The starting design is a 79-residue minibinder with three helices and one strand. The strand pairs with the backbone of its target, ubiquitin carboxyl-terminal hydrolase from Aplysia californica, while the helices and a loop cover the surrounding surface.

Target sequence: MASEQRWIPLESNPKVLNKYVHNLGMDAGWNFVDVFGLDPELLAMVPRPAAALVLLFPDDKETVNQLIGEYQSDYPDSLYYTKQTIGNACGTVAIVHALANNENVIPFDAAKHFKTFLEKTKPLNPEERAKHLEQDNLMGAAHGDCAQEGDTQAPSQDEHVKSHFVALVHCNGTLYELDGRKEAPVVHGTTSADTFLEDAAEVVKKFMARDPEI

Starting binder: NIFRRWLRERLELDIEPLKVWLPTEEEKREFVELSREALEYLMERNEFPPERYYFMVIVPREGFERLIRFLRRIRRRRQ

Modelled complex:
Amino acid sequence: MASEQRWIPLESNPKVLNKYVHNLGMDAGWNFVDVFGLDPELLAMVPRPAAALVLLFPDDKETVNQLIGEYQSDYPDSLYYTKQTIGNACGTVAIVHALANNENVIPFDAAKHFKTFLEKTKPLNPEERAKHLEQDNLMGAAHGDCAQEGDTQAPSQDEHVKSHFVALVHCNGTLYELDGRKEAPVVHGTTSADTFLEDAAEVVKKFMARDPEI
Amino acid sequence: NIFRRWLRERLELDIEPLKVWLPTEEEKREFVELSREALEYLMERNEFPPERYYFMVIVPREGFERLIRFLRRIRRRRQ
Repeated sequence: MASEQRWIPLESNPKVLNKYVHNLGMDAGWNFVDVFGLDPELLAMVPRPAAALVLLFPDDKETVNQLIGEYQSDYPDSLYYTKQTIGNACGTVAIVHALANNENVIPFDAAKHFKTFLEKTKPLNPEERAKHLEQDNLMGAAHGDCAQEGDTQAPSQDEHVKSHFVALVHCNGTLYELDGRKEAPVVHGTTSADTFLEDAAEVVKKFMARDPEI
Repeated sequence: NIFRRWLRERLELDIEPLKVWLPTEEEKREFVELSREALEYLMERNEFPPERYYFMVIVPREGFERLIRFLRRIRRRRQ
């Protein structure tokens, strides 16, 4: 009878997200920033190279959950993938995916918690990683502190926000969608460090095309 | 309109983490001015995603100079 822990959802505010990841140990020379739109001139407002993209989208329609891309159940060991077991933690899971798959380019302070969490969970399978995240009091505390810094009172733990976070990363020339609620990582073709932002933007356009209200 | 006001508010949130990478108050002020000018110019020329779709990326300080050059090109196009 494992306790199903629920966290307060993070806002998609760059100030809150950057505080969260820096508190966990991400180097000050790296930041989250918005992508304001997917047209070429709007992508040009983004400093390069982009290491990962985190997408927040409405999850209150079944049409926005249709799979695009292809599952890869036999994904490489170098790709860090975790399942999600905590209610309202999809933002944290997406951030873990974005950070863990960039450990080779983003410095993480070994005196702070994220590096320790990664070292402990790298040898584990996705289900075990999810259990460790669920039980990790420091990850949960950092999440809770940042969730309360939003402009409004955080919603109660019993309220469901009908939005979902996913991460797009690149690993060995492949563009992956990492979603802890899905069966496996999803492949969206080839990419590179130099073209990742444009390639990810095309995937995001396909995600948006599923939504009949836009 | 409400959507354009929201975009301007969003830009202000993005400016804050980036301007700490600039060493002087003059450079910070220029970056802020260039960013605001660029958003106004681009709002008239581009399509934006609907509300509730947010995309954020992790980017390095070394990419900042390229952004500044782009923002300056936008200023020149306006003149």

All structures and effects here are predicted by a model, and none has been tested experimentally. Mutations are always in the binder. Each mutant is made from and compared with the baseline, the best design so far, and its mutations carry forward only if it does better.

## Mutant 1

Binder Arg45 grazes target Glu41, while Arg52 touches target Pro58 and pairs with Asp60. Which way does affinity move with p.Arg45Asn and p.Arg52Leu?

Prediction: Downward. Asn45 makes no lasting contact, and Leu52 meets target Arg6 and Pro58 without the salt bridge. Removing positive charge near acidic residues may explain the loss.

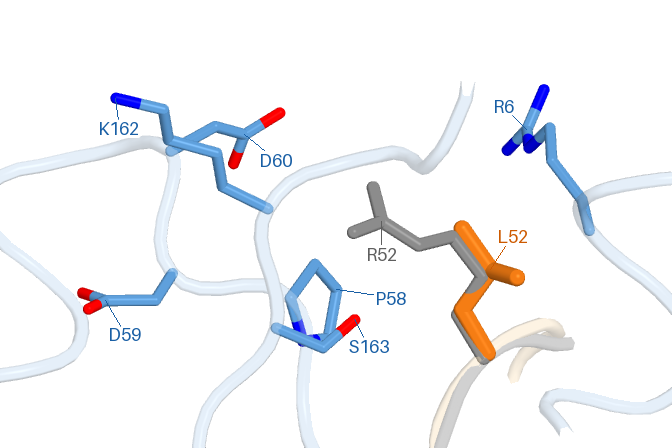
p.Arg52Leu near target Arg6, Pro58 and Asp60, with the old side chain gray, the new orange and the target blue. In every panel, a dashed line is a polar contact in that particular model; the text goes by what most predictions agree on, which may be fewer bonds.

## Mutant 2

Binder Phe55 contacts a nonpolar patch including target Met208, Ile58 lies against target Trp30, Phe32, Ala98 and Ile106, and Arg61 meets target Gly29. Do p.Phe55Tyr, p.Ile58Phe and p.Arg61Leu affect binding?

Prediction: They seem to: binding weakens greatly. Their backbone hydrogen bonds survive, but Tyr55 loses target Met208, Phe58 trades target Ala98 for Asn31 and Leu99, and Leu61 reaches target Val33. The strand may tolerate added bulk or polarity poorly.

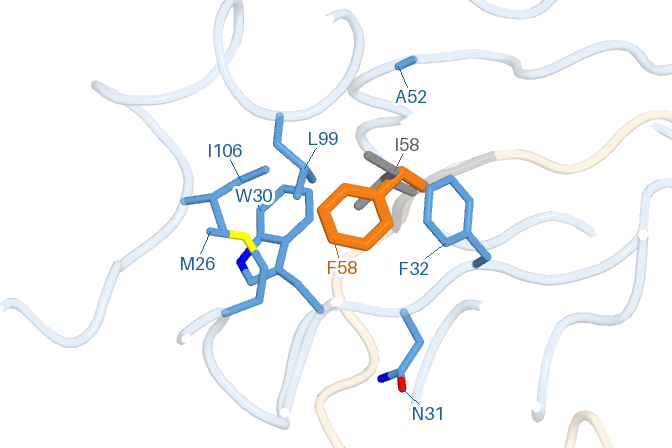
p.Ile58Phe among target Trp30, Phe32, Leu99 and Ile106.

## Mutant 3

Binder Leu11 touches target Phe36, Glu47 bonds through its backbone to target Asp39, and Tyr54 rests on target Ser12 and Leu56. Do p.Leu11Phe, p.Glu47Tyr and p.Tyr54Thr bring a gain in affinity?

Prediction: No, they reduce it sharply. Phe11 disengages, Tyr47 meets target Leu42, and Thr54 hydrogen-bonds to target Ser12. The binder shifts position, which may outweigh these new contacts.

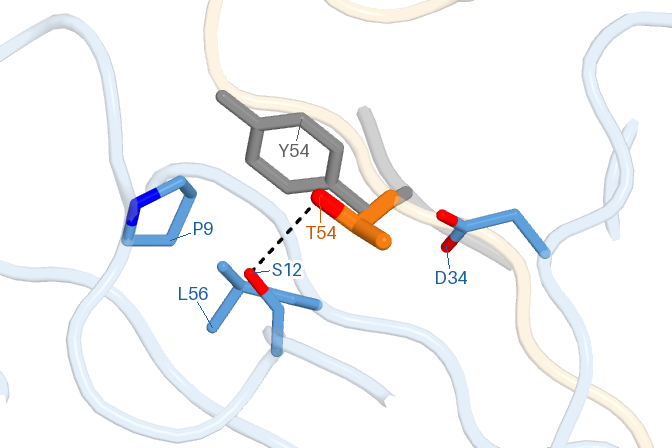
p.Tyr54Thr beside target Ser12 and Leu56.

## Mutant 4

Binder Leu42 touches target Glu41, Leu42 and Met45, and binder Met56 touches target Ser12, Leu17 and Val33. Where does affinity go with p.Leu42Ile and p.Met56Leu?

Prediction: Steeply downward. Ile42 keeps only target Leu42, and Leu56 exchanges target Leu17 and Val33 for Pro14, Phe32 and Asp34. Both replacements remain hydrophobic, suggesting that shape matters.

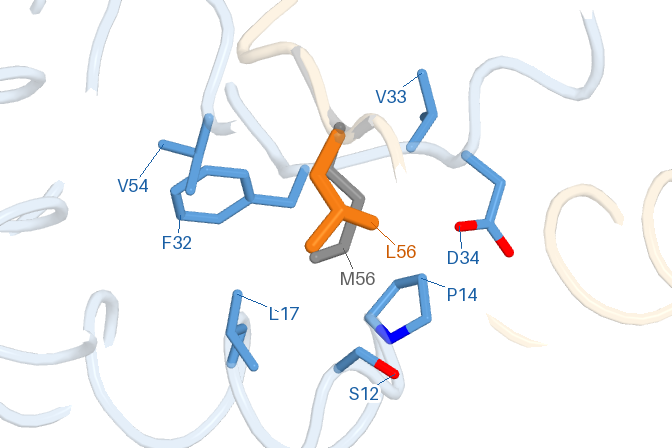
p.Met56Leu near target Ser12, Pro14, Leu17 and Val33.

## Mutant 5

Binder Phe48 leans on target Phe36 and Leu42, and Val59 on target Val33, Pro47 and Ala50. Can you tell whether p.Phe48Asn and p.Val59Ser affect binding?

Prediction: They appear to weaken it greatly. Asn48 has no stable partner, Ser59 bonds to the backbone of target Pro47 but leaves Val33 and Ala50, and the binder moves. Lost hydrophobic packing is the likely cost.

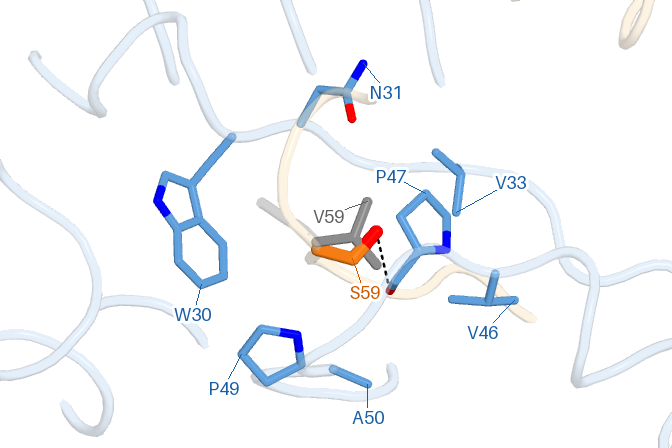
p.Val59Ser beside target Val33, Pro47 and Ala50.

## Mutant 6

Trp21, in the binder's first helix, covers target Gly29, Trp30 and Asn31 and hydrogen-bonds to the Ala28 backbone. Is p.Trp21Val a gain-of-affinity substitution?

Prediction: No, affinity falls sharply. Val21 holds none of these contacts, probably because it lacks both the indole's reach and its hydrogen-bond donor.

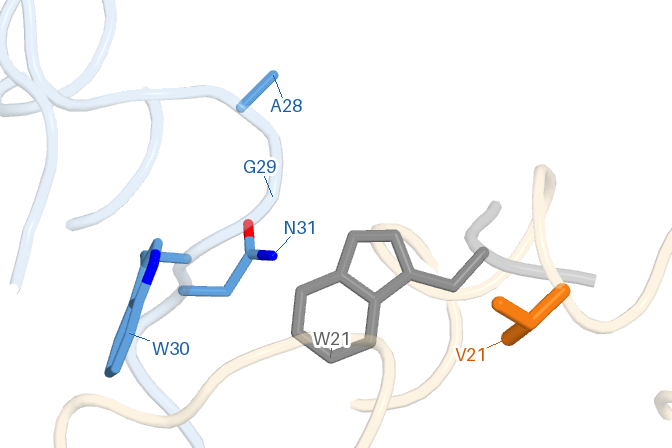
p.Trp21Val facing target Ala28 through Asn31.

## Mutant 7

Binder Pro60 meets target Trp30, Arg48 and Pro49, and Phe70 meets target Ala44 and Met45. Which direction does affinity take with p.Pro60Ser and p.Phe70Tyr?

Prediction: Neither; it roughly stays put. Ser60 adds a backbone bond to target Pro49, and Tyr70 bonds to the backbone of target Glu41. Losses elsewhere, including binder Arg10's salt bridge, may offset these gains.

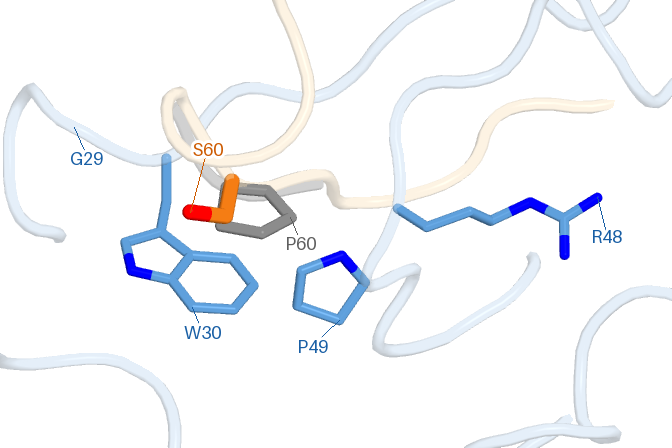
p.Pro60Ser near target Trp30, Arg48 and Pro49.

## Mutant 8

Binder Leu42 adjoins target Glu41 and Met45, binder Pro49 touches target Phe36, Gly37 and Met208, and Val59 reaches target Ala50. Do p.Leu42Asp, p.Pro49Trp and p.Val59Tyr alter binding?

Prediction: Apparently so: it becomes far weaker. Asp42 puts negative charge beside target Glu41, Trp49 leaves target Met208, and Tyr59 loses target Ala50. Repulsion and crowding could both contribute.

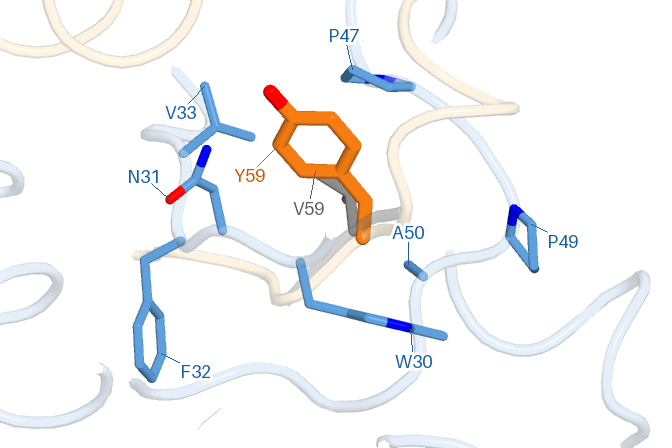
p.Val59Tyr among target Asn31, Val33, Pro47 and Ala50.

## Mutant 9

Binder Pro49 sits on target Phe36, while Phe55 spans target Val35, Leu38, Leu55, Val204 and Met208. Do p.Pro49Leu and p.Phe55Val raise affinity?

Prediction: No, they lower it. Leu49 adds a backbone bond to target Phe36, but Val55 reaches only target Val35 and Leu53. Valine may underfill the ring's space.

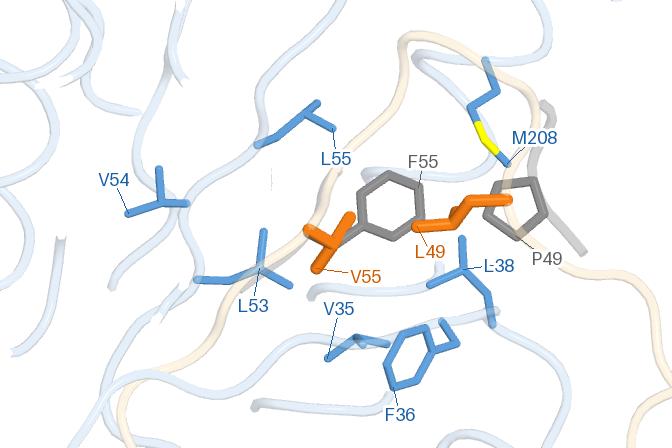
p.Phe55Val and p.Pro49Leu near target Val35, Phe36, Leu38 and Met208.

## Mutant 10

Tyr53, in the binder's loop, contacts target Phe57, Pro58, Met208 and Ile214 and hydrogen-bonds to Asp211. Which way does p.Tyr53Phe move affinity?

Prediction: Far downward. Phe53 keeps the packing without the hydrogen bond, and binder Arg10 and Leu11 also lose contacts. The penalty may reflect that wider rearrangement in this baseline more than the hydroxyl alone.

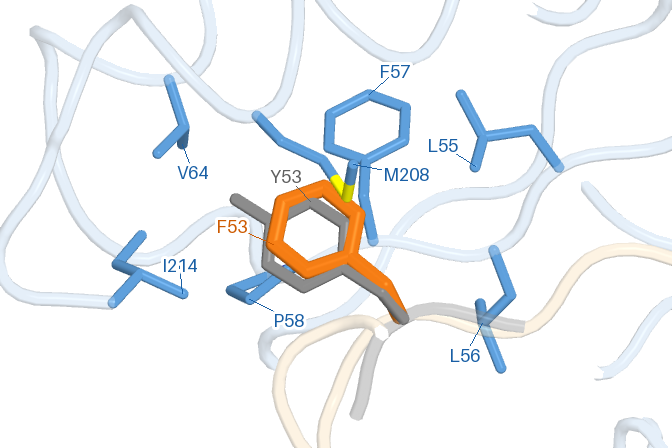
p.Tyr53Phe among target Phe57, Pro58, Met208 and Ile214.

## Mutant 11

Binder Asn46 touches target Asp39 and Leu42 and hydrogen-bonds to Glu41. Does p.Asn46Glu affect binding?

Prediction: It doesn't appear to. Glu46 lies against target Glu41 and Leu42, close to the negative charges of Asp39 and Glu41. Water may screen the repulsion at this loop position.

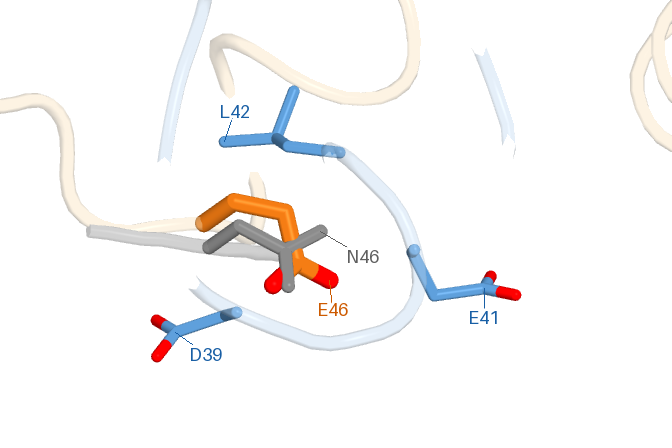
p.Asn46Glu beside target Asp39, Glu41 and Leu42.

## Mutant 12

Binder Asn46 bonds to target Glu41, Phe48 contacts target Phe36 and Leu42, and Tyr53 bonds to target Asp211. Is affinity gained with p.Asn46Arg, p.Phe48Met and p.Tyr53Ile?

Prediction: No, it is essentially unchanged. Arg46 forms salt bridges with target Asp39 and Glu41, Met48 disengages, and Ile53 retains target Phe57, Met208 and Ile214 without the hydrogen bond. Gains and losses may cancel.

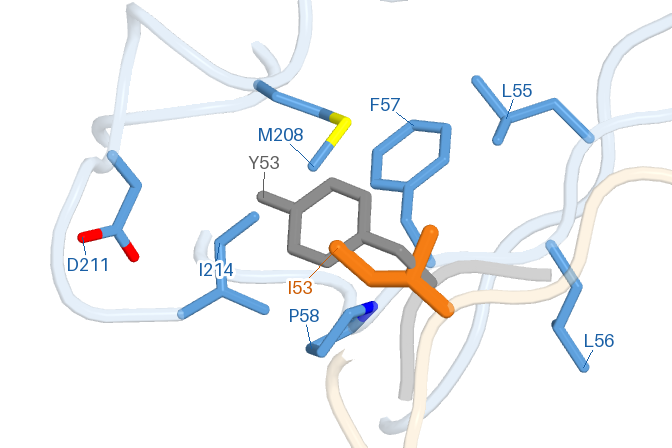
p.Tyr53Ile near target Phe57, Met208, Asp211 and Ile214.

## Mutant 13

Binder Ile2 has no lasting contact. Asp14 touches target Phe36 and bonds to the backbone of target Asp34, close to its negative charge. Where does affinity move with p.Ile2Arg and p.Asp14Phe?

Prediction: Upward, and both mutations enter the baseline. Arg2 stays unengaged, while Phe14 settles against target Phe36 and Met45. Replacing repulsion with nonpolar packing plausibly helps, although neither mutation is tested alone.

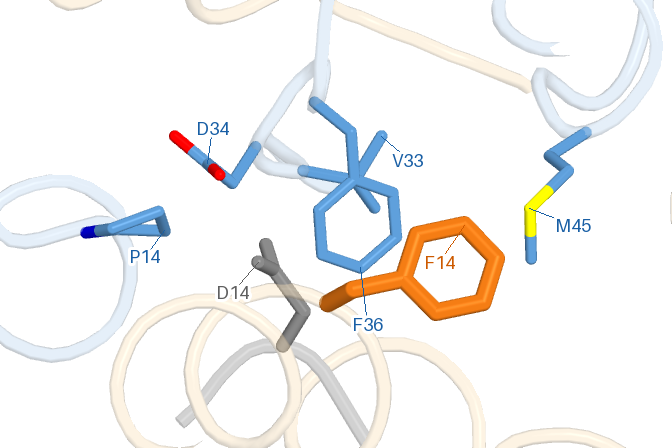
p.Asp14Phe facing target Asp34, Phe36 and Met45.

## Mutant 14

Tyr54, in the binder's strand, touches target Ser12 and Leu56 and pairs with the latter's backbone. Does p.Tyr54Ile influence binding?

Prediction: It seems to: binding improves slightly, and Ile54 joins the baseline. It keeps both interactions with target Leu56 but leaves Ser12. A nonpolar, beta-branched residue may suit this strand position.

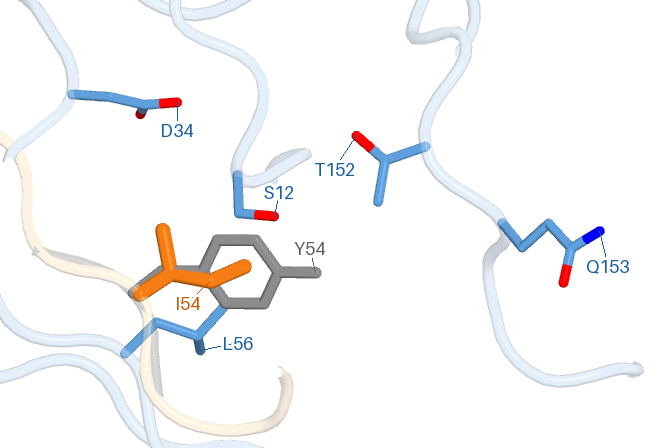
p.Tyr54Ile beside target Ser12 and Leu56.

## Mutant 15

Binder Met56 touches target Ser12, Pro14, Leu17 and Val33, Val59 reaches target Ala50, and Leu67 contacts target Met45 and Pro47. Do p.Met56Leu, p.Val59Tyr and p.Leu67Met increase affinity?

Prediction: No, they reduce it. Leu56 swaps target Ser12 and Val33 for Asp34, Tyr59 loses target Ala50, and Met67 loses target Met45. Poorer fit is likely, though no single mutation can be blamed.

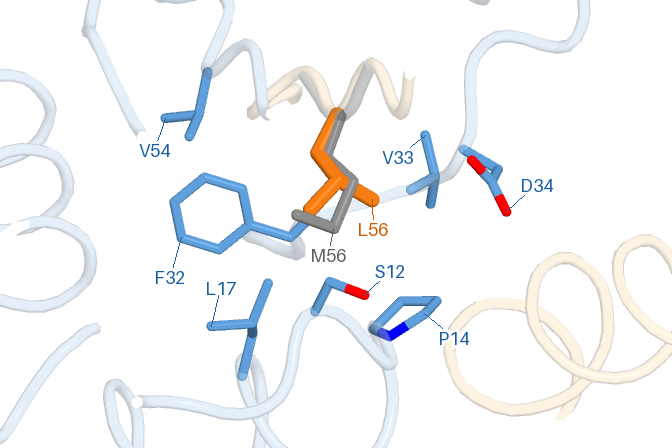
p.Met56Leu among target Pro14, Leu17, Val33 and Asp34.

## Mutant 16

Binder Tyr53 now lies against target Phe57, Met208, Asp211 and Ile214, still hydrogen-bonding to Asp211. Which way does affinity move with p.Tyr53Phe in this baseline?

Prediction: Nowhere; it stays about level. Phe53 preserves the packing and drops the hydrogen bond. Unlike in mutant 10, the binder's first helix keeps its contacts, suggesting that the cost depends on the surrounding sequence.

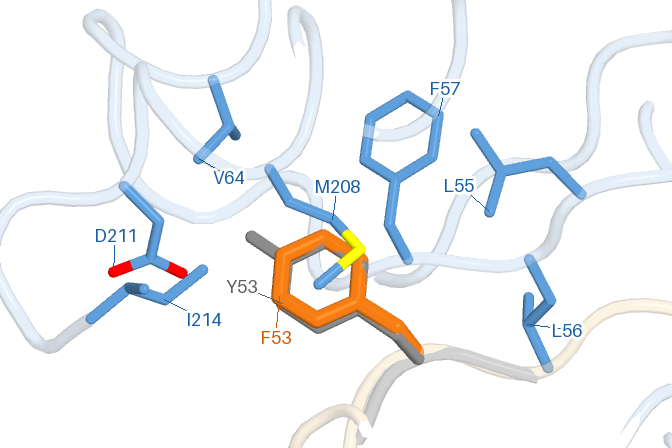
p.Tyr53Phe near target Phe57, Met208, Asp211 and Ile214.

## Mutant 17

Binder Ala38 skims target Met45, and Val57 contacts target Val35, Ala50 and Leu53. Do p.Ala38Val and p.Val57Trp affect binding?

Prediction: They seem to: binding weakens. Val38 finds no stable partner, while Trp57 additionally reaches target Val46, Leu197 and Ala200. Binder Pro17 and Phe48 lose contacts, so accommodating the indole may disturb packing elsewhere.

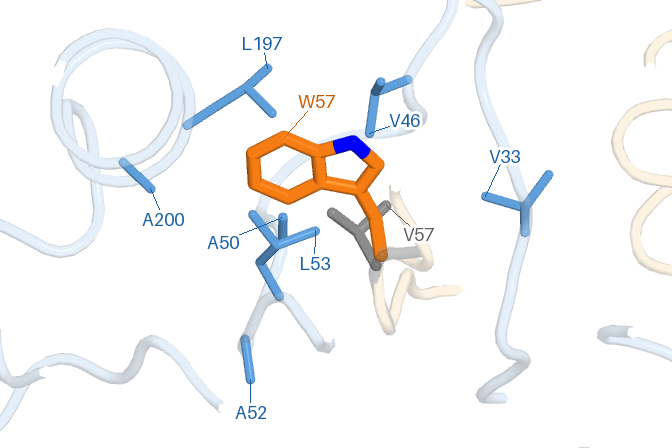
p.Val57Trp among target Val46, Leu53, Leu197 and Ala200.

## Mutant 18

Binder Phe14 touches target Phe36 and Met45, Val57 touches target Val35, Ala50 and Leu53, and Phe70 touches target Ala44 and Met45. Do p.Phe14Trp, p.Val57Ala and p.Phe70Tyr bring a gain in affinity?

Prediction: Yes, affinity improves, and all three are kept. Trp14 adds target Asp34, Tyr70 bonds to the backbone of target Glu41, and Ala57 retains only its backbone pairing with target Val33. The aromatic gains may outweigh the lost packing.

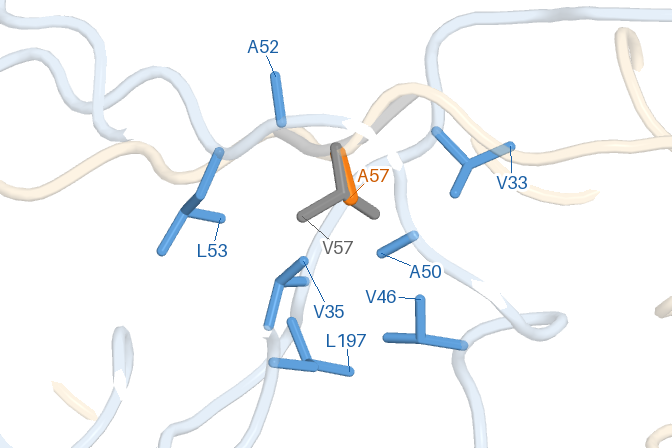
p.Val57Ala near target Val33, Val35, Ala50 and Leu53.

## The resulting design

Mutant 18 is the best overall, with far better predicted binding than the start. Relative to that sequence, it carries p.Ile2Arg, p.Asp14Trp, p.Tyr54Ile, p.Val57Ala and p.Phe70Tyr.

Final binder: NRFRRWLRERLELWIEPLKVWLPTEEEKREFVELSREALEYLMERNEFPPERYIFMAIVPREGFERLIRYLRRIRRRRQ

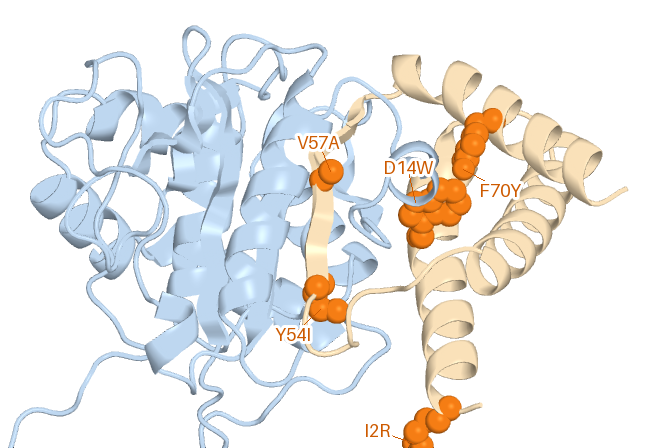
The final complex, with the target pale blue, the binder pale orange and side chains that differ from the start as orange spheres.

The predictions favor a binder whose strand pairs with the target backbone and presents closely fitting nonpolar side chains: Ile54, Phe55, Met56, Ile58 and Val59, with a small residue at 57. On the first helix, they favor Trp21 over target residues 28 to 31, and an aromatic at 14 against target Phe36 and Met45. Binder Leu42, Leu67 and Tyr70 complete the packing around target Met45. Binder position 46 appears to accept either charge, while tyrosine is the safer choice at 53.

The predictions disfavor shrinking binder Trp21 to valine. Less certainly, since these mutations come in combinations, they argue against leucine at 52 or 56, valine or tyrosine at 55, large aromatics at 57 to 59, and small polar residues at 42, 48 or 59.